# Fitting a helical minibinder to an RNase H domain

How can a small protein cover exposed greasy side chains while accommodating the charges around them? That is the problem posed by this site on an RNase H type-1 domain-containing protein from the Patescibacteria group, where strands, helices and a tail mix nonpolar and charged residues. Every structure and outcome here is computed, and none comes from a binding measurement.

Target sequence: MSKIRIFSDGAARGNPGPSAVGIVIETERGKRTYREFIGYATNNEAEYKALIFALQKVKLISGKAKSKKLSLDCFLDSELIVKQLNHKYKVLEENIQKYFLLLWNLSTDFKEVKYSHIPRSKNSEADRLANLALDEATRAQSRIF

Starting binder, 74 residues: QPKELSDEEVREQLRYFVAYAIRAYRRDGNPDRIQIYYDELKEFAKKHISSPAKRKEVLKLFLEAVAKLIKERQ

Folding the sequences together gives this model.
């Protein structure tokens, strides 16, 4: 069974503010990277949306049948969110509860999904991608009306 | 508690949604990209704009701006 490593980061300019996500997906066949503007969010909301986006990408790339055989190792630099996802902390904020449930449902499409905390220095590519998407969005919006 | 945003702050965020909807649409030509950002703008409006009339205006402005920009790029 294939194991996939995911590095994700959500970034916001303000809390809340314009937000983006950066994703690195590593498989036996190589590495794929993604970045996308995700709207107006808090830092914690952006981190959750980064994970949702990553799992959706893996499902899209692999297809439904293959996804059921995949084990995902997700790495992020938010200790709070890792502890929430690993049932060490309660999830009390209503918007976060919504994203938690979305992740719960989405993770059932895979064989296994694990979440681990890593230092920010080991998540630098996902962080760079998220900030690049924010910079791109900021430049693009300045040219609208 | 989500913050009620000023008209200028809302206009700035509207520019972000329009800009990225267009970039995503041009990337693959899929109008579903526009729907995705419209739905995100709708959620933003529910959280940060208390007036139903202003919410409808923001959504209308998004659609008008996107339609204009798609037409200009064809």
């Amino acid at each position: 069974m294939s194991k996939i490593r995911i590095f994700s980061d959500g970034a916001a300019r303000g809390n809340p503010g314009p937000s983006a996500v950066g994703i690195v997906i590593e498989t036996e066949r190589g590495k794929r990277t993604y970045r996308e503007f995700i709207g107006y969010a808090t830092n914690n909301e952006a981190e959750y949306k980064a994970l949702i986006f990553a799992l959706q990408k893996v499902k899209l790339i692999s297809g439904k049948a293959k996804s059921k055989k995949l084990s995902l190792d997700c790495f992020l630099d938010s200790e709070l969110i890792v502890k929430q996802l690993n049932h060490k902390y309660k999830v009390l904020e209503e918007n976060i509860q919504k994203y938690f449930l979305l992740l719960w449902n989405l993770s059932t499409d895979f064989k296994e999904v694990k979440y681990s905390h890593i230092p920010r220095s080991k998540n630098s590519e996902a962080d760079r991608l998220a900030n690049l998407a924010l910079d791109e969005a900021t430049r693009a919006q300045s040219r609208i009306f | 508690q989500p913050k009620e945003l000023s008209d200028e702050e809302v206009r700035e965020q509207l520019r972000y949604f329009v800009a990225y909807a267009i970039r995503a649409y041009r990337r693959d030509g899929n109008p579903d990209r526009i729907q995705i950002y419209y739905d995100e703008l709708k959620e933003f409006a529910k959280k940060h704009i208390s007036s139903p009339a202003k919410r409808k205006e923001v959504l209308k402005l998004f659609l008008e701006a996107v339609a204009k920009l798609i037409k200009e790029r064809q």

Each candidate is made from, and compared with, the working design, meaning the best so far. Mutations always belong to the binder.

## Around the target's Y40 and tail

What does Q13E do to a helix 1 glutamine that rests against the target's P18 and Y40? It is expected to hurt badly. No reliable bound arrangement emerges. Glutamate is nearly the same shape as glutamine, so the likely cost is placing a charge against nonpolar rings.

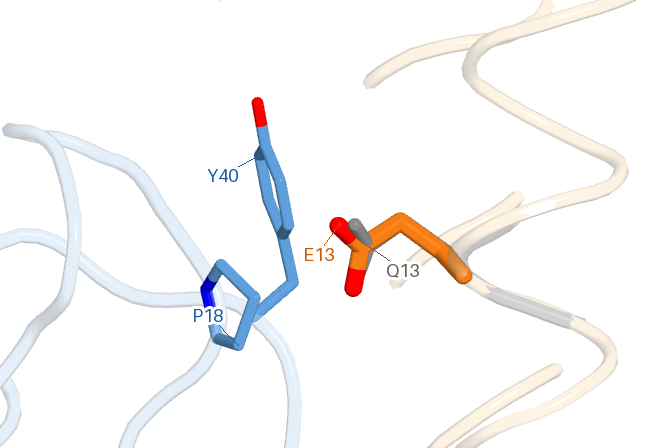
Q13E laid onto the earlier design's pose near target P18 and Y40, with the old side chain gray, the new one orange and target residues blue. Throughout, dashed lines are the polar contacts of just the one model drawn; a bond that most other predictions lack is treated as absent in the text.

How do K47R and H48M fare in helix 2, where K47 pairs with target E45 near the like-charged K98, and H48 touches target Y40? The pair is expected to hurt. The new side chains keep the E45 and Y40 contacts, but binder L5 leaves target Y40 while binder Y37 gains target F37. These small shifts do not clearly explain the result.

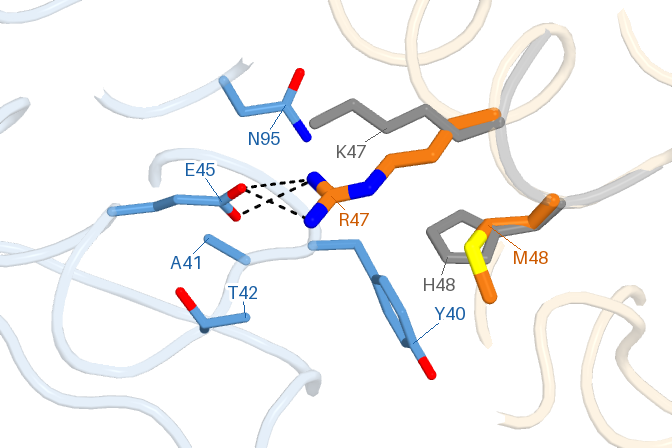
K47R and H48M with target Y40, T42 and E45.

What about L14I and A19E in helix 1, where L14 meets target F145 and A19 nestles against target A140, Q141 and I144? Together they are expected to hurt severely, and the binder finds no dependable placement. A larger, charged side chain may not fit the alanine's niche, although this candidate cannot separate the mutations.

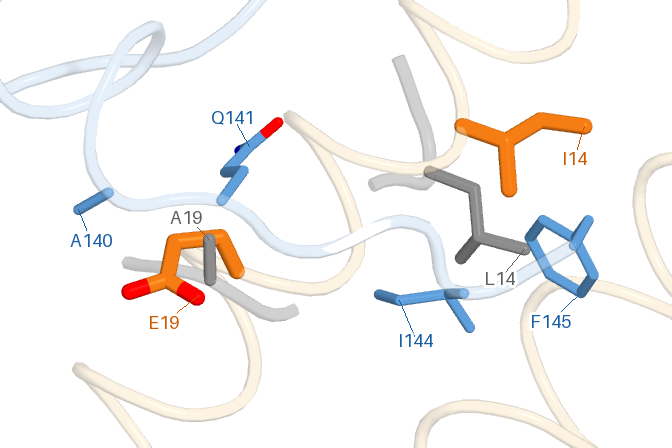
A19E and L14I beside target A140, Q141, I144 and F145.

## Along the target's strand

What follows from I22V and Y37Q? In helix 1, I22 has no lasting target contact; in helix 2, Y37 hydrogen-bonds to target E36 and the backbone of target F37. This candidate is expected to help greatly and becomes the working design.

Q37 keeps both bonds, and V22 stays off the target. Binder F17 gains target F37, V18 reaches target F145, and Y20 bonds to the backbone of target R35, while R15, Y16 and A19 lose contacts on the target's last helix and tail. Smaller side chains may let the binder settle closer to the strand, but neither mutation can claim the credit alone.

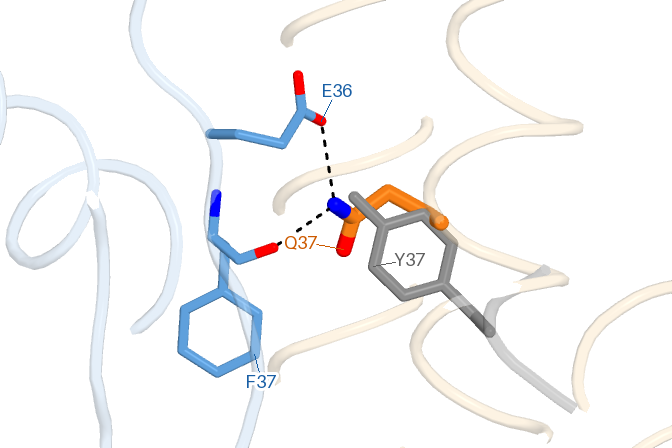
Y37Q beside target E36 and F37.

What happens with E40Y, which replaces a helix 2 glutamate salt-bridged to target K49? The mutation is expected to help and is carried forward. The tyrosine lies against target I38. Covering that nonpolar side chain apparently outweighs losing the salt bridge and the hydrogen bonds from binder R33 and E43.

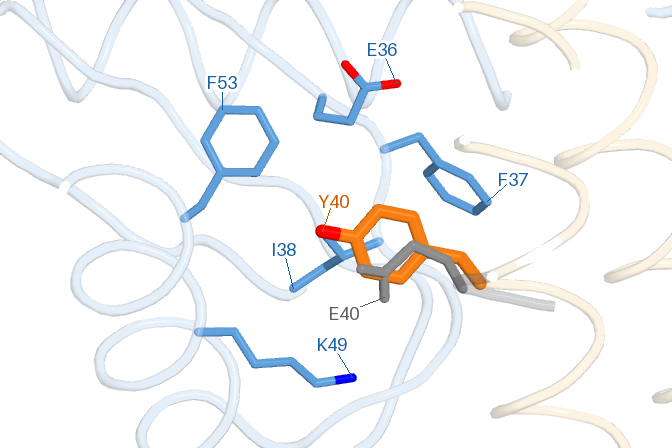
E40Y with target I38, K49 and F53.

How does the binder take Y40L and L69P, given that its Y40 covers target I38 and its L69, in helix 3, touches target I144? Little change is expected, so the working design stands. L40 still covers I38, suggesting that nonpolar contact matters more than the ring. P69 leaves the target, and binder L14 and L61 lose target F145, with no evident net cost.

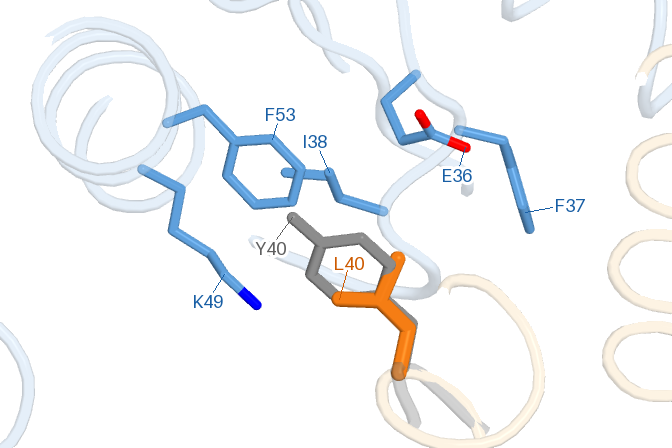
Y40L with target F37, I38 and F53.

## Helix 1 and the charged rim

What comes of R23A and R27Q? Binder R23 touches target E136 and bonds to its backbone, while R27 pairs with E136 near the positive target R35. The pair is expected to make little difference and is not kept. A23 loses contact, but Q27 hydrogen-bonds to both R35 and E136. Relieved repulsion may offset the lost attraction.

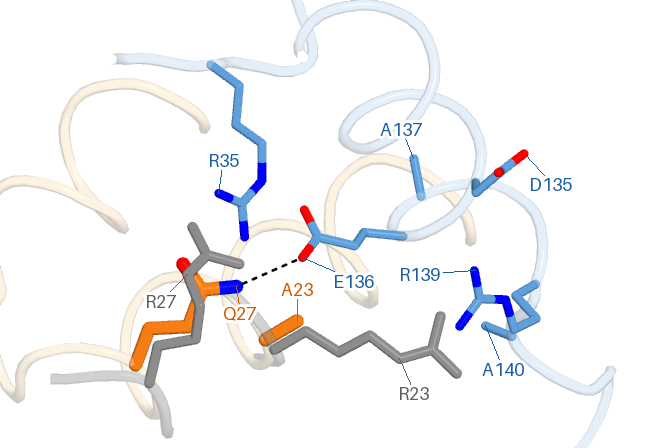
R23A and R27Q near target R35, E136 and R139.

And F17Y with R27L, where binder F17 lies on target F37 and G39, and R27 sits between target R35 and E136? These mutations are expected to hurt. Y17 keeps the packing and adds a bond to the backbone of target Y40, but L27 only grazes its neighbours, and binder R23 loses its backbone bond. Stripping polar partners from the rim may be costly, as may burying a hydroxyl.

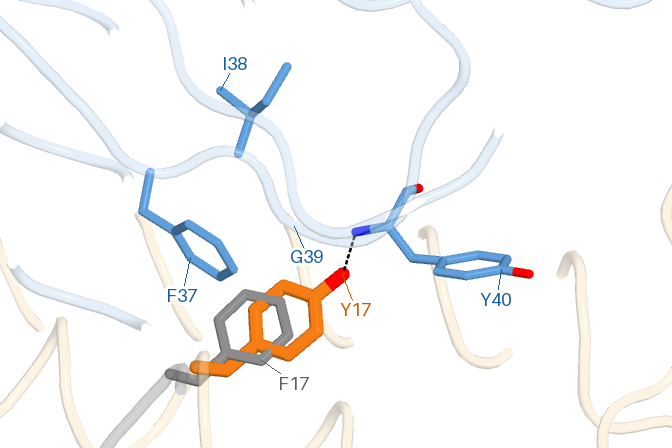
F17Y against target F37, G39 and Y40.

## The nonpolar patches

What is the effect of Y40R and L61F, at binder positions touching target I38 and, from helix 3, target F145? The prediction is that they hurt considerably. R40 still meets I38 and bonds to the backbone of target F37. F61 keeps F145, but binder L14 loses it. A charge over I38 or crowding around F145 could be responsible.

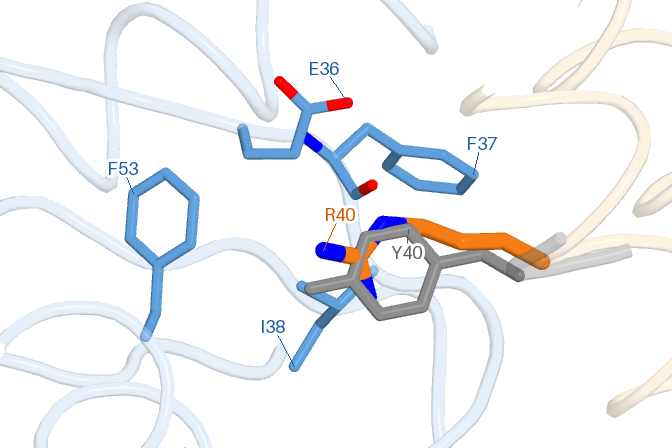
Y40R beside target F37 and I38.

Where do Y16M and E43W lead? Binder Y16 spans target P18, F37, A137 and T138, and E43, in helix 2, pairs with target K49. This candidate is expected to hurt a great deal. M16 loses T138, while W43 lies against target K49 and Y99. Thinner packing and a lost salt bridge are both plausible causes.

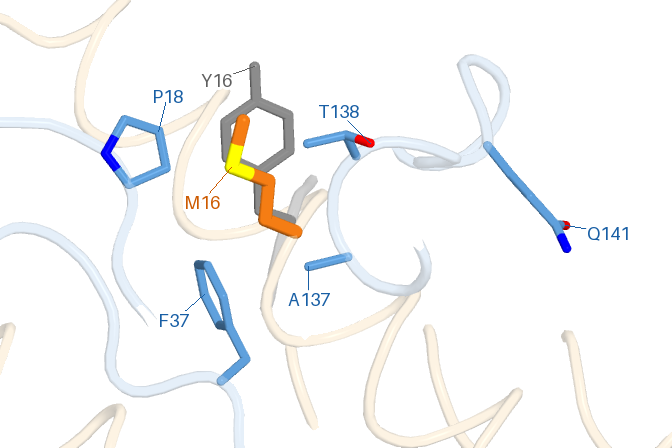
Y16M among target P18, F37, A137 and T138.

What about Q1A and L14I, where the binder's first residue brushes target E93 and N95, and L14 touches target F145? They are expected to neither help nor hurt. A1 has no stable contact, and I14 keeps F145. This tolerance points to A19E as the earlier culprit, though the surrounding design has since changed.

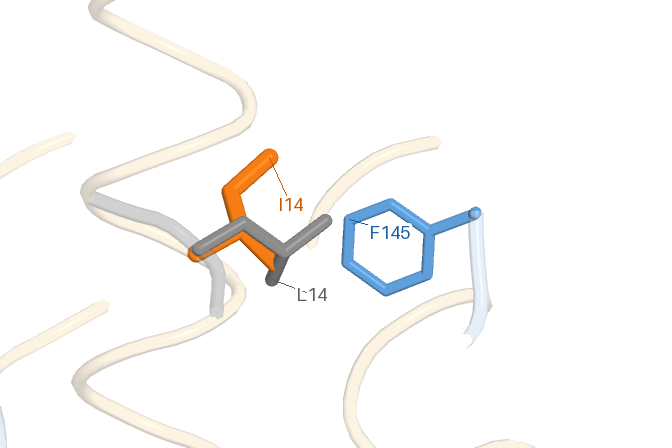
L14I beside target F145.

How do Q13F and Y16Q compare? Binder Q13 now touches target G39 and Y40 and bonds to the G39 backbone, while Y16 spans target P18, F37, A137 and T138. No real change is expected, and the working design stays. F13 gives up the bond but picks up P18, which Q16 releases, so one may compensate for the other.

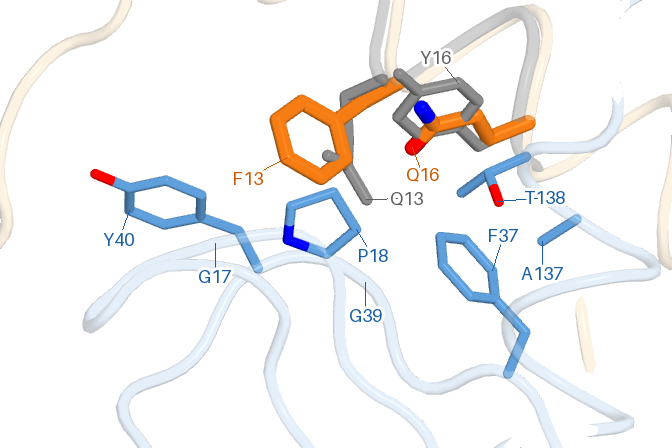
Y16Q and Q13F with target P18, F37, G39, Y40 and T138.

## The binder's opening loop

What does P2D do at a binder position with no persistent target contact? Predicted binding is essentially unchanged. The aspartate only skims target N95, probably too lightly to matter.

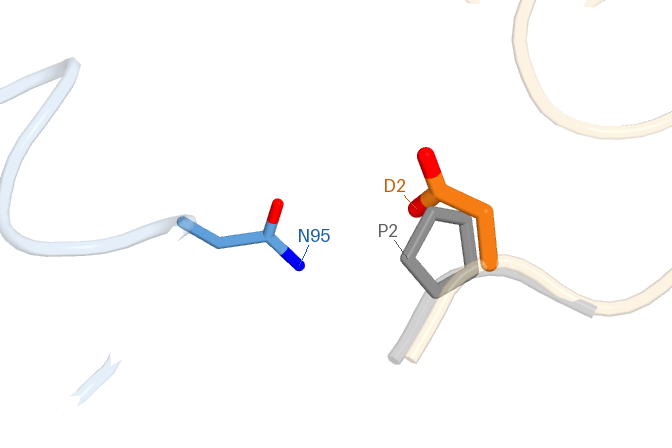
P2D near target N95.

## Around the target's F37

What results from Q13M and I36R? Binder Q13 sits on target G39 and Y40, bonded to the G39 backbone, and I36, in helix 2, touches target E36. The pair is expected to help and joins the working design.

M13 trades the hydrogen bond for packing that extends to target F37. R36 forms a salt bridge with target E36, despite the nearby target K57. Binder Y40 also bonds to E36, while binder R33 and Q37 let go of it. Both new side chains seem suited to their surroundings, but their contributions cannot be separated.

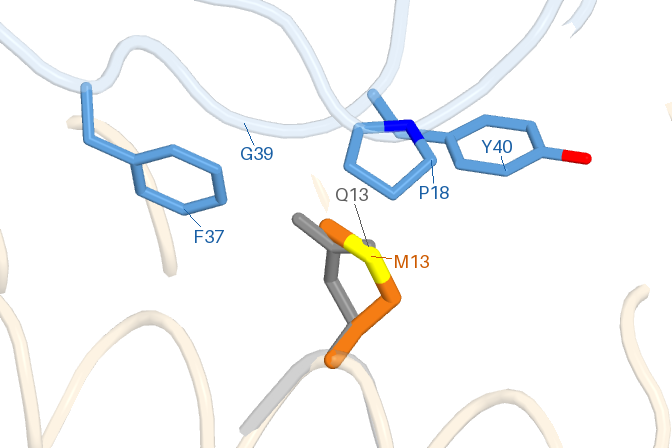
Q13M with target P18, F37, G39 and Y40.

What happens with Y16Q and F17G, where binder Y16 covers target P18, F37, A137 and T138, and F17 covers target F37 and G39? They are expected to hurt. Q16 keeps those partners, but G17 scarcely reaches F37. Since Y16Q was tolerated in another pairing, glycine is the likelier cause: it removes packing and tends to destabilize helices.

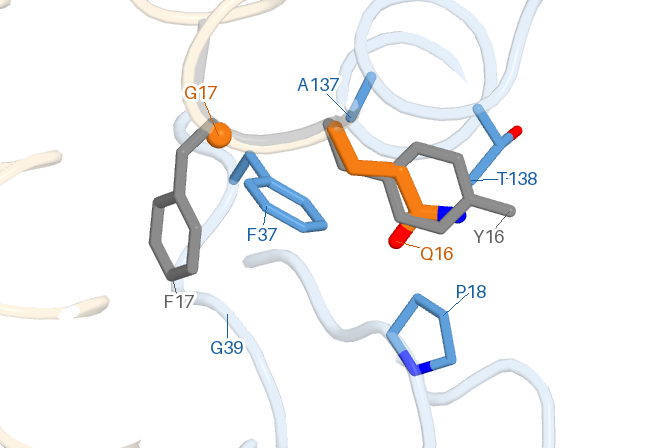
Y16Q and F17G with target P18, F37, G39, A137 and T138.

And Y16L with F17H, replacing the same two rings over target F37 and its neighbours? The expected effect is about neutral, so neither is kept. L16 retains the tyrosine's partners, and H17 holds F37 while losing G39. Position 16 evidently needs no ring, which casts some suspicion on E43W in the earlier pairing with Y16M.

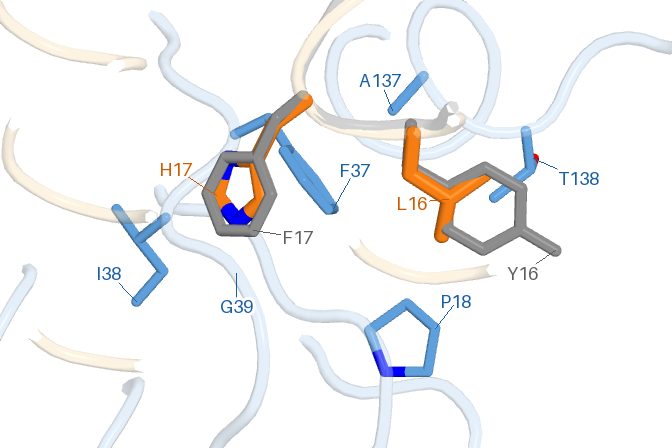
Y16L and F17H with target P18, F37, G39, A137 and T138.

## What this target wants

The best design carries Q13M, I22V, I36R, Y37Q and E40Y. Its modelled interface is confident, and it is predicted to bind far better than the start.

Final sequence: QPKELSDEEVREMLRYFVAYAVRAYRRDGNPDRIQRQYDYLKEFAKKHISSPAKRKEVLKLFLEAVAKLIKERQ

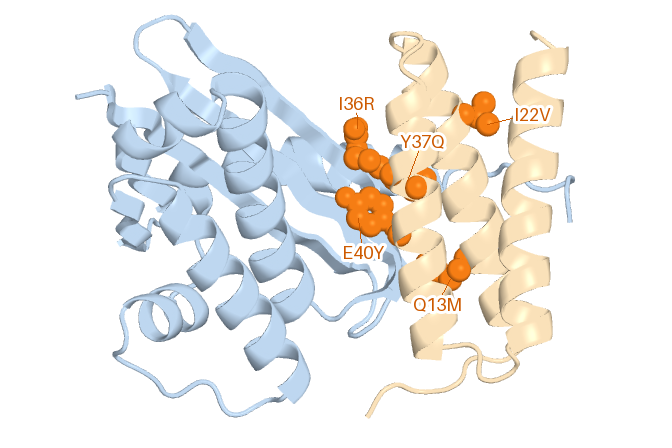
The final complex, with the target pale blue, the binder pale orange and side chains that differ from the start as orange spheres.

The predictions favor uncharged packing around target P18, F37, G39 and Y40, supplied by binder M13, Y16, F17 and Y20. Position 16 can accept leucine or glutamine, while 17 seems to need bulk. Target I38 suits tyrosine or leucine at binder position 40. Binder L14, V18, L61 and A65 give target F145 a nonpolar seat.

Polar contacts complete the fit. The favored design has glutamine at 37, alongside valine at 22, bonding to the strand's backbone, with R36 facing target E36 and K47 facing target E45. The arginines near target E136 appear replaceable, though a polar residue at 27 looks safer.

The predictions argue most directly against glutamate at 13. On evidence from paired mutations, they also discourage glutamate at 19, glycine at 17, arginine at 40 combined with phenylalanine at 61, and tryptophan at 43 combined with methionine at 16.